Engineer: The target is Trypanosoma glutathione-specific gamma-glutamylcyclotransferase: MRAEKVTVSPAGEGAAPLFVFGYGSILWKQQFEYLRALPCCVHGYKRVFYQGSTDHRGVPARPGRVVTLLTCGDPEAWVGGVAFELPVEEEKREKILAQLDDRESGGYEREEVTLYDIKTHERLHLPPGAVCLCYRATEDNPEYLGEAKDEAIAEQILSCEGLSGPNSEYLFKLAEALRKLESADQHVFAVETAALHIMKAQNVPE

The starting minibinder is: MRERINAEELLDYGESLGIRNYYQLVGSYAVKQGFLPQEEYEEIKDDKEAVLDFLRTLSDDELQAIFDLLKERASR

Modelled complex:
């Protein structure tokens, strides 16, 4: 099912807070102004390296792999990340969202998500009218590569590079960011472990 | 020095960044700009010399447009 686009309600006398939930490269590379960063999680999703990258972390014939969020049938599934509060000015918000739309090329789309405390998993009490947006690519995205075994994903990541640099940088930066958040993520760390094993077998430095 | 990038310089730029098969990216952006039909791209995308031959048919302005898009994308 394709997520429906969400628009922020017009500001009345003061703009309601607007957040963007980062779960991938936004965790270490924001490139936008934000008022605060809130460690948190979302429920009902899994973070997976099933989305292709044909320009940032790969090329068309050798696409890299980056993360997206997929809806998950396990109601206990969750993804740790950071919600970044955008400036209150509508013009700044529009500019930042346009930049994020372009940065997430390959058809990532906005959807609204509910935020939970990363440690207690209780719903976060945000100010009235607050909205948190999340950019994700669905399975119908033209560059969606789909499921593969963790070792195959790691092999692909180690062999690809694009306009933003090696795909391995993305993987290791993501894993580092998750460690700083103290966020569990079986898939990301399994892919990192597989990549490190492959590199040792090939005598390739990190 | 030339004011505008030529086809060889465009490919050399991406290769200097360590991107293997950069010519595929250049070709795909030529498609996005409307300079190259998708079907023709599919025929040449894996052949660096074919992509280079195609790029040599473009005007300096067209080559610059592709280069500017790739640089802007890389900055994001």
């Amino acid at each position: 099912m394709r997520a429906e686009k969400v628009t922020v309600s017009p500001a009345g006398e003061g703009a309601a807070p607007l957040f963007v939930f980062g779960y991938g490269s936004i965790l270490w590379k924001q490139q936008f102004e934000y008022l605060r960063a809130l460690p948190c999680c979302v429920h009902g999703y899994k973070r997976v390296f099933y989305q292709g990258s044909t320009d940032h972390r790969g090329v068309p014939a050798r696409p890299g792999r980056v993360v997206t969020l997929l809806t998950c049938g396990d109601p206990e599934a969750w993804v740790g990340g950071v919600a970044f509060e955008l400036p209150v000015e509508e013009e700044k918000r529009e500019k930042i969202l346009a930049q994020l739309d372009d940065r997430e090329s390959g058809g990532y789309e906005r959807e609204e998500v509910t935020l939970y405390d990363i440690k207690t998993h209780e719903r976060l009490h945000l100010p009235p009218g607050a909205v948190c947006l999340c950019y994700r690519a669905t399975e119908d995205n033209p560059e969606y590569l789909g499921e593969a075994k963790d070792e195959a994903i790691a092999e692909q990541i180690l062999s690809c590079e694009g306009l933003s640099g090696p795909n391995s940088e993305y993987l290791f930066k993501l894993a580092e960011a998750l460690r700083k958040l103290e966020s569990a993520d079986q898939h990301v760390f399994a892919v990192e472990t597989a990549a490190l094993h492959i590199m040792k077998a090939q005598n390739v430095p990190e | 020095m030339r004011e505008r990038i030529n086809a060889e310089e465009l490919l050399d730029y991406g290769e200097s960044l360590g991107i293997r098969n950069y010519y595929q990216l250049v070709g795909s952006y030529a498609v996005k700009q409307g300079f190259l039909p998708q079907e023709e791209y599919e025929e040449i995308k894996d052949d660096k010399e074919a992509v280079l031959d195609f790029l040599r048919t473009l005007s300096d302005d067209e080559l610059q447009a592709i280069f500017d898009l790739l640089k802007e994308r890389a900055s994001r």

Analyst: Every structure and binding call here comes from prediction rather than measurement.

Engineer: How would you classify the binder edits Gly18→Ala/Leu25→Phe/Tyr41→Ile/Leu70→Ala? Leu25 packs against target Asp55, Val59, Pro60 and Leu163, while Gly18, Tyr41 and Leu70 graze target Glu161, Pro60 and Leu163, respectively.

Analyst: Strongly affinity-reducing, by prediction, and no reliable pose emerges. Phenylalanine may crowd position 25, but any of the edits could be responsible.

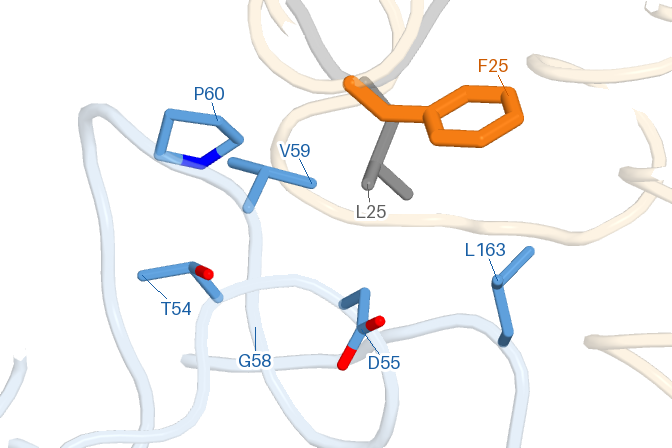
Leu25→Phe overlaid on the baseline pose near target Asp55, Val59, Pro60 and Leu163, with the old side chain gray, the new one orange and target residues blue. Each close-up shows one of several predicted models, with close polar atoms joined by dashes; some don't hold up in repeat predictions, and the text doesn't count them.

Engineer: Does Arg76→His improve or worsen binding? The arginine forms a salt bridge with target Asp102, and its backbone hydrogen-bonds to target Lys29.

Analyst: It worsens predicted binding, leaving the pose uncertain. Histidine's shorter, stiffer side chain may reach Asp102 poorly.

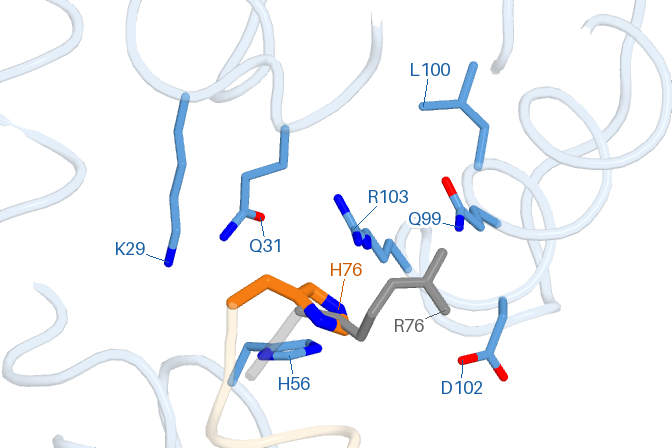
Arg76→His near target Lys29, Asp102 and Arg103.

Engineer: Is Ala74→Trp an improvement over the baseline? The alanine rests against target Leu163.

Analyst: No, it's predicted to be a large step backward, with no dependable complex. A space that suits a methyl group probably cannot hold an indole ring.

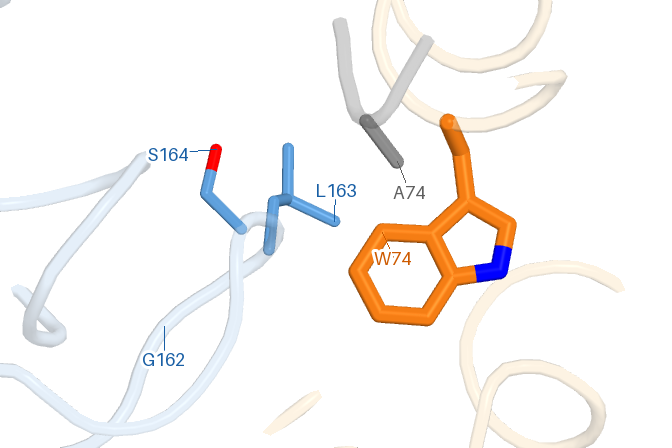
Ala74→Trp beside target Gly162, Leu163 and Ser164.

Engineer: Predict the outcome of Asn21→Phe/Gln24→Tyr/Leu25→Tyr/Tyr41→Phe. Gln24 contacts target Pro60 and Ala61, hydrogen-bonding to the latter's backbone, and Leu25 sits alongside. Asn21 brushes target Val59 and Arg62, and Tyr41 brushes Pro60.

Analyst: Complex formation is predicted to be strongly disfavoured, and the binder finds no clear placement. Adjacent tyrosines might overcrowd this loop, though no edit is isolated.

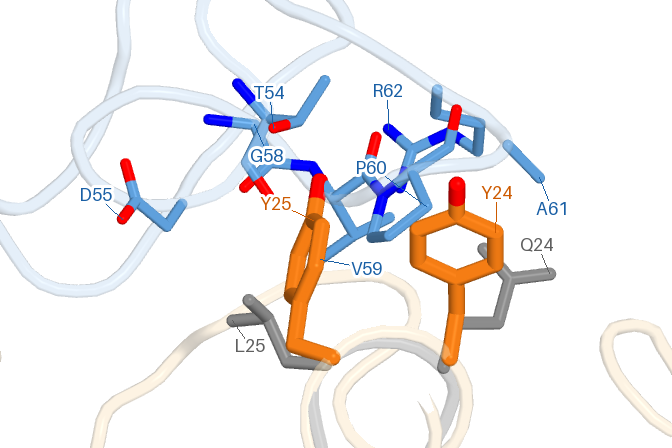
Gln24→Tyr and Leu25→Tyr overlaid on the baseline pose near target Val59, Pro60 and Ala61.

Engineer: How would you classify Tyr22→Val/Leu25→Met/Ala74→Leu/Arg76→Asn? Leu25 and Ala74 pack against target Leu163, Tyr22 skims it, and Arg76 pairs with target Asp102.

Analyst: Sharply affinity-reducing in the model, without a trustworthy pose. Enlarging Ala74 may again cause crowding, but the other edits cloud that reading.

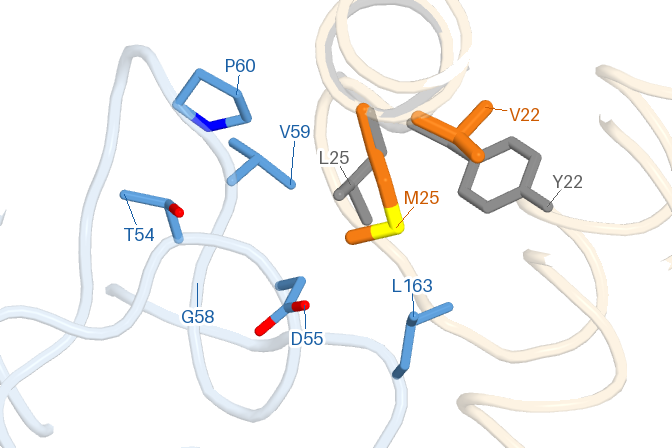
Leu25→Met and Tyr22→Val overlaid on the baseline pose near target Asp55, Val59 and Leu163.

Engineer: Does Ile19→Met/Arg20→Glu/Asn21→Arg/Gln24→Ile improve or worsen binding? Ile19 lies against target Gly162 and Leu163. Arg20 bonds to target Glu161 and the Ser159 backbone, Asn21 grazes target Arg62, and Gln24 hydrogen-bonds to target Ala61.

Analyst: It greatly worsens predicted binding, and no convincing pose remains. Glu20 could repel Glu161, Arg21 could repel Arg62, and isoleucine lacks glutamine's hydrogen-bonding amide. Their shares can't be separated.

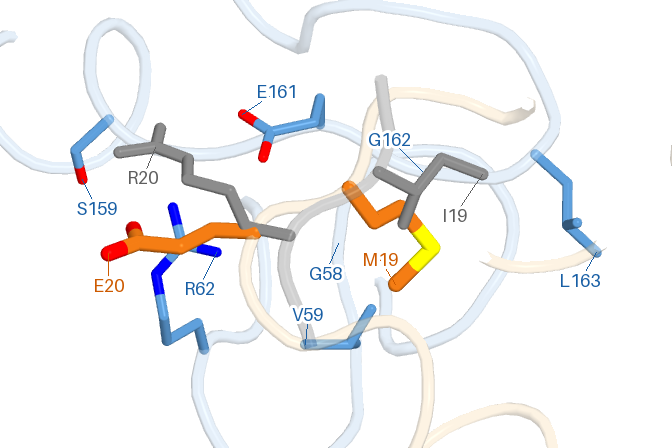
Arg20→Glu and Ile19→Met overlaid on the baseline pose near target Arg62, Glu161 and Gly162.

Engineer: Is Arg76→Gln an improvement over the baseline? This is the arginine that contacts target Asp102 and Lys29.

Analyst: Yes, a predicted improvement, and it becomes the baseline. Gln76 keeps the backbone bond to Lys29, hydrogen-bonds to Asp102 and packs against target Arg103. Binder Arg73 loses its own Asp102 salt bridge but gains a bond to the Arg103 backbone. A flexible, neutral amide may suit these mixed charges better than arginine or a histidine ring.

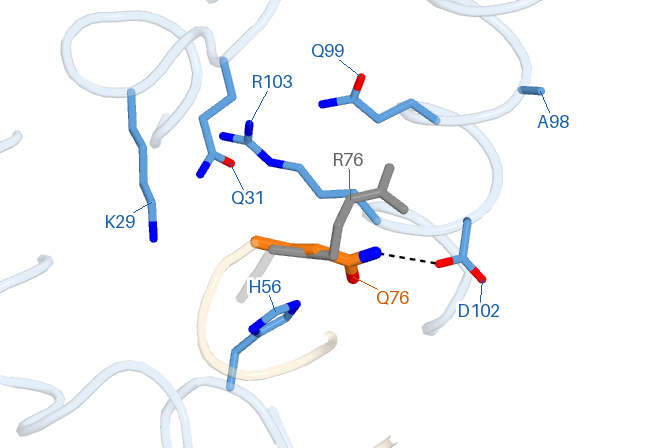
Arg76→Gln among target Lys29, Asp102 and Arg103.

Engineer: Predict the outcome of Gly18→Asp. This loop glycine only just reaches target Glu161.

Analyst: Complex formation is predicted to be heavily disfavoured, with no settled pose. So slight a contact explains little. The loop may need glycine's backbone freedom, or aspartate may repel Glu161.

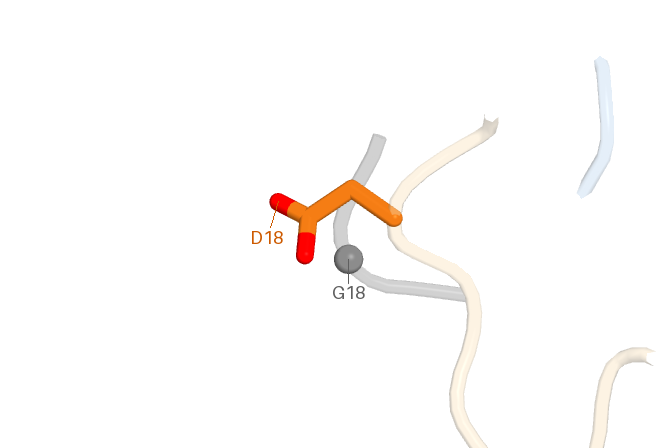
Gly18→Asp, with no target residue close enough to be drawn.

Engineer: How would you classify Leu70→Met? In this baseline, the leucine packs against target Leu163.

Analyst: Strongly affinity-reducing, as computed, and the placement becomes unreliable. Both residues are hydrophobic, so shape may matter: methionine is longer, unbranched and more flexible.

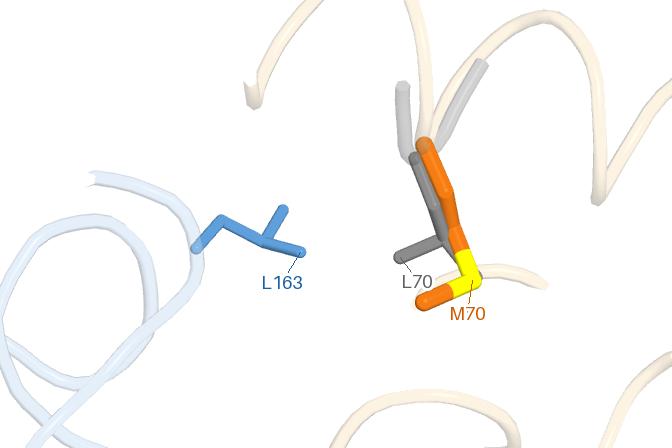
Leu70→Met beside target Leu163.

Engineer: Does Arg73→Asn improve or worsen binding? Arg73 forms a salt bridge with target Asp55, hydrogen-bonds to target His56 and the Asp102 and Arg103 backbones, and touches Leu163.

Analyst: It worsens predicted binding severely, leaving no credible pose. Asparagine is uncharged and probably too short to span those partners.

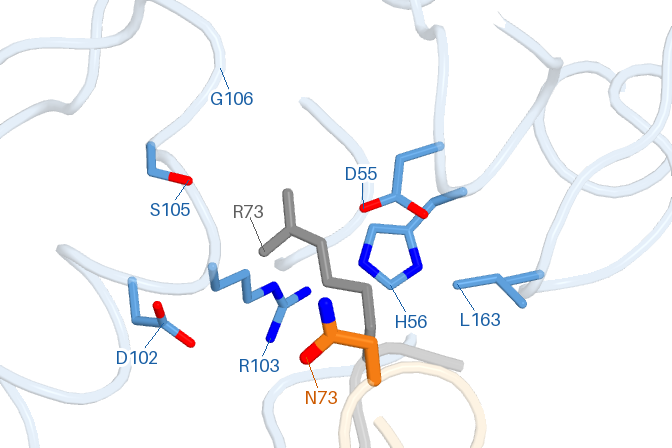
Arg73→Asn among target Asp55, His56, Asp102 and Arg103.

Engineer: Is Leu25→Ile/Ile66→Val/Leu70→Ile an improvement over the baseline? Both leucines contact target Leu163, and Leu25 also meets target Asp55, Val59 and Pro60. Ile66 has no lasting target contact.

Analyst: Yes, it's a predicted improvement, and all three edits carry forward. Ile25 loses Pro60 but keeps its other partners, Ile70 still meets Leu163, and Val66 stays off the interface. Binder Asn21 gains a hydrogen bond to target Arg62, binder Tyr22 packs against Leu163, and binder Lys32 pairs with Asp55. The altered branching may seat the helices better, though no single edit can take credit.

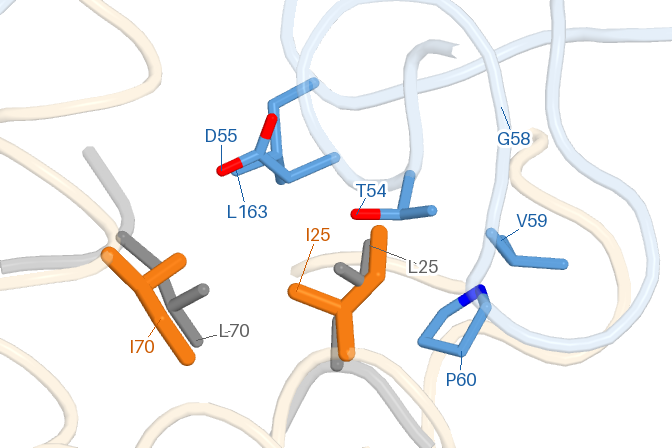
Leu25→Ile and Leu70→Ile near target Asp55, Val59 and Leu163.

Engineer: Predict the outcome of Asn21→Tyr/Gln33→Phe/Lys45→Ala/Ser75→Arg. Asn21 hydrogen-bonds to target Arg62, and the Ser75 backbone to target Gln31. The other two make no persistent target contact.

Analyst: Complex formation is predicted to be favoured, making this candidate the baseline. Tyr21 packs against target Val59 and Arg62, Arg75 keeps the backbone bond, and Phe33 and Ala45 remain away from the target. Binder Tyr29 gains contact with target Leu163, while the Lys32 salt bridge and some packing by binder Arg20 and Arg73 disappear. The new ring's broad surface may help, but it isn't tested alone.

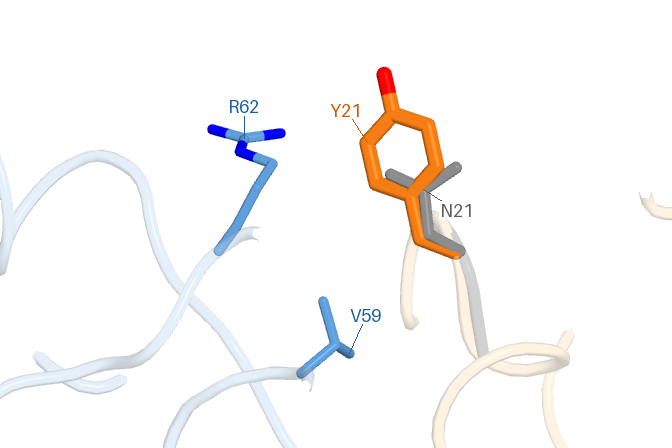
Asn21→Tyr beside target Val59 and Arg62.

Engineer: How would you classify Ile19→Tyr/Ile70→Trp/Gln76→Tyr? Ile19 lies along target Glu161, Gly162 and Leu163, Ile70 meets Leu163, and Gln76 contacts target Lys29, Asp102 and Arg103.

Analyst: Predicted to be strongly affinity-reducing, with no well-defined complex. Any of these large rings could obstruct a close fit.

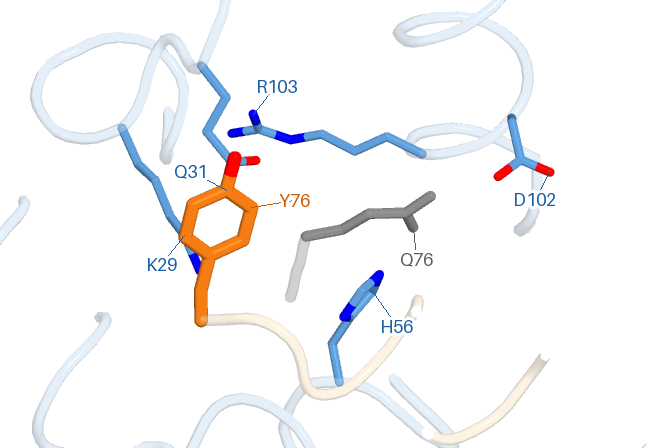
Gln76→Tyr overlaid on the baseline pose near target Lys29, Asp102 and Arg103.

Engineer: Does Arg73→Tyr improve or worsen binding? The arginine currently bonds to target Asp55, His56 and the Asp102 and Arg103 backbones.

Analyst: It worsens predicted binding. Tyr73 packs against target His56 and Leu163 and hydrogen-bonds to Asp102, and binder Gln76 gains contact with target Gln31. However, the Asp55 salt bridge goes, as do binder Arg20's bonds to target Ser159 and Glu161. Tyrosine seems to fill the space better than asparagine, but neither supplies arginine's charge.

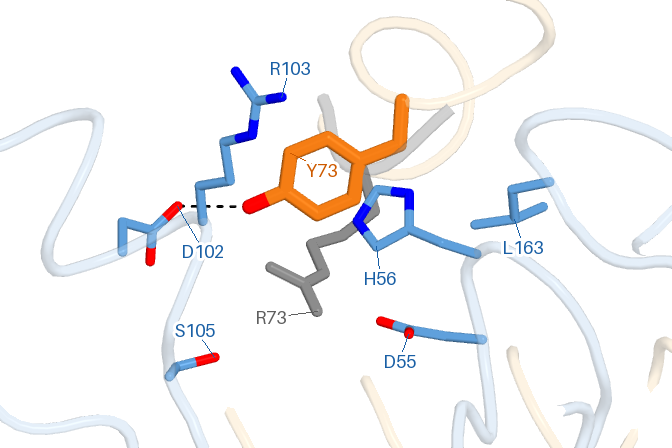
Arg73→Tyr among target Asp55, His56, Asp102 and Leu163.

Engineer: Is Ile19→Val an improvement over the baseline? The isoleucine touches target Glu161, Gly162 and Leu163.

Analyst: Yes, a predicted improvement, so it carries forward. Val19 keeps Glu161 and Gly162 but gives up Leu163. A hydrogen bond to target His56 passes from binder Arg73 to Gln76. The smaller side chain may let the loop settle more comfortably, though the contacts don't clearly explain the gain.

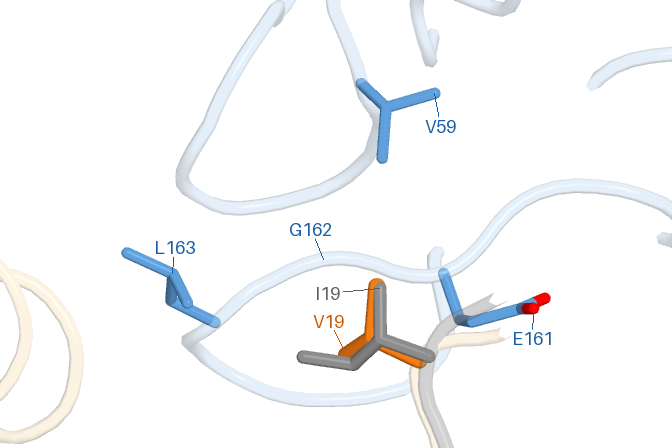
Ile19→Val beside target Glu161, Gly162 and Leu163.

Engineer: Which design comes out best overall?

Analyst: That last candidate, which is predicted to bind far better than the start and has a confidently modelled interface: MRERINAEELLDYGESLGVRYYYQIVGSYAVKFGFLPQEEYEEIADDKEAVLDFLRTLSDDELQAVFDLIKERARQ

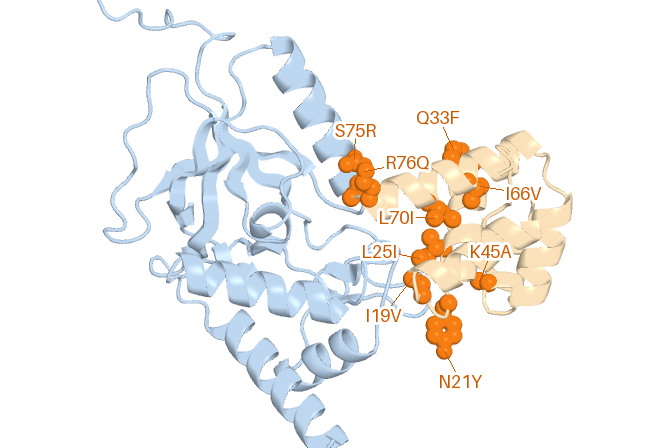
The whole final complex, with the target pale blue, the binder pale orange and side chains that differ from the start as orange spheres.

Engineer: What does this target want from a binder?

Analyst: The predictions favor a close-fitting hydrophobic rim around target Leu163, formed by binder Tyr22, Ile25, Tyr29, Ile70 and Ala74, with a small valine at 19 beside target Gly162. Binder Tyr21 and Gln24 cover the target loop from Val59 to Arg62, with the glutamine hydrogen-bonding to the Ala61 backbone.

They also favor long, positive side chains at binder positions 20 and 73, facing target Glu161 and Asp55, and neutral glutamine at 76, between target Asp102 and Arg103. Binder positions 75 and 76 hold target Gln31 and Lys29 through backbone bonds.

Single edits argue against aspartate at 18, methionine at 70, asparagine or tyrosine at 73, tryptophan at 74 and histidine at 76. Aromatic rings at 19, 24, 25 and 70 and a charge reversal at 20 also look unfavourable, although that evidence comes only from combined edits.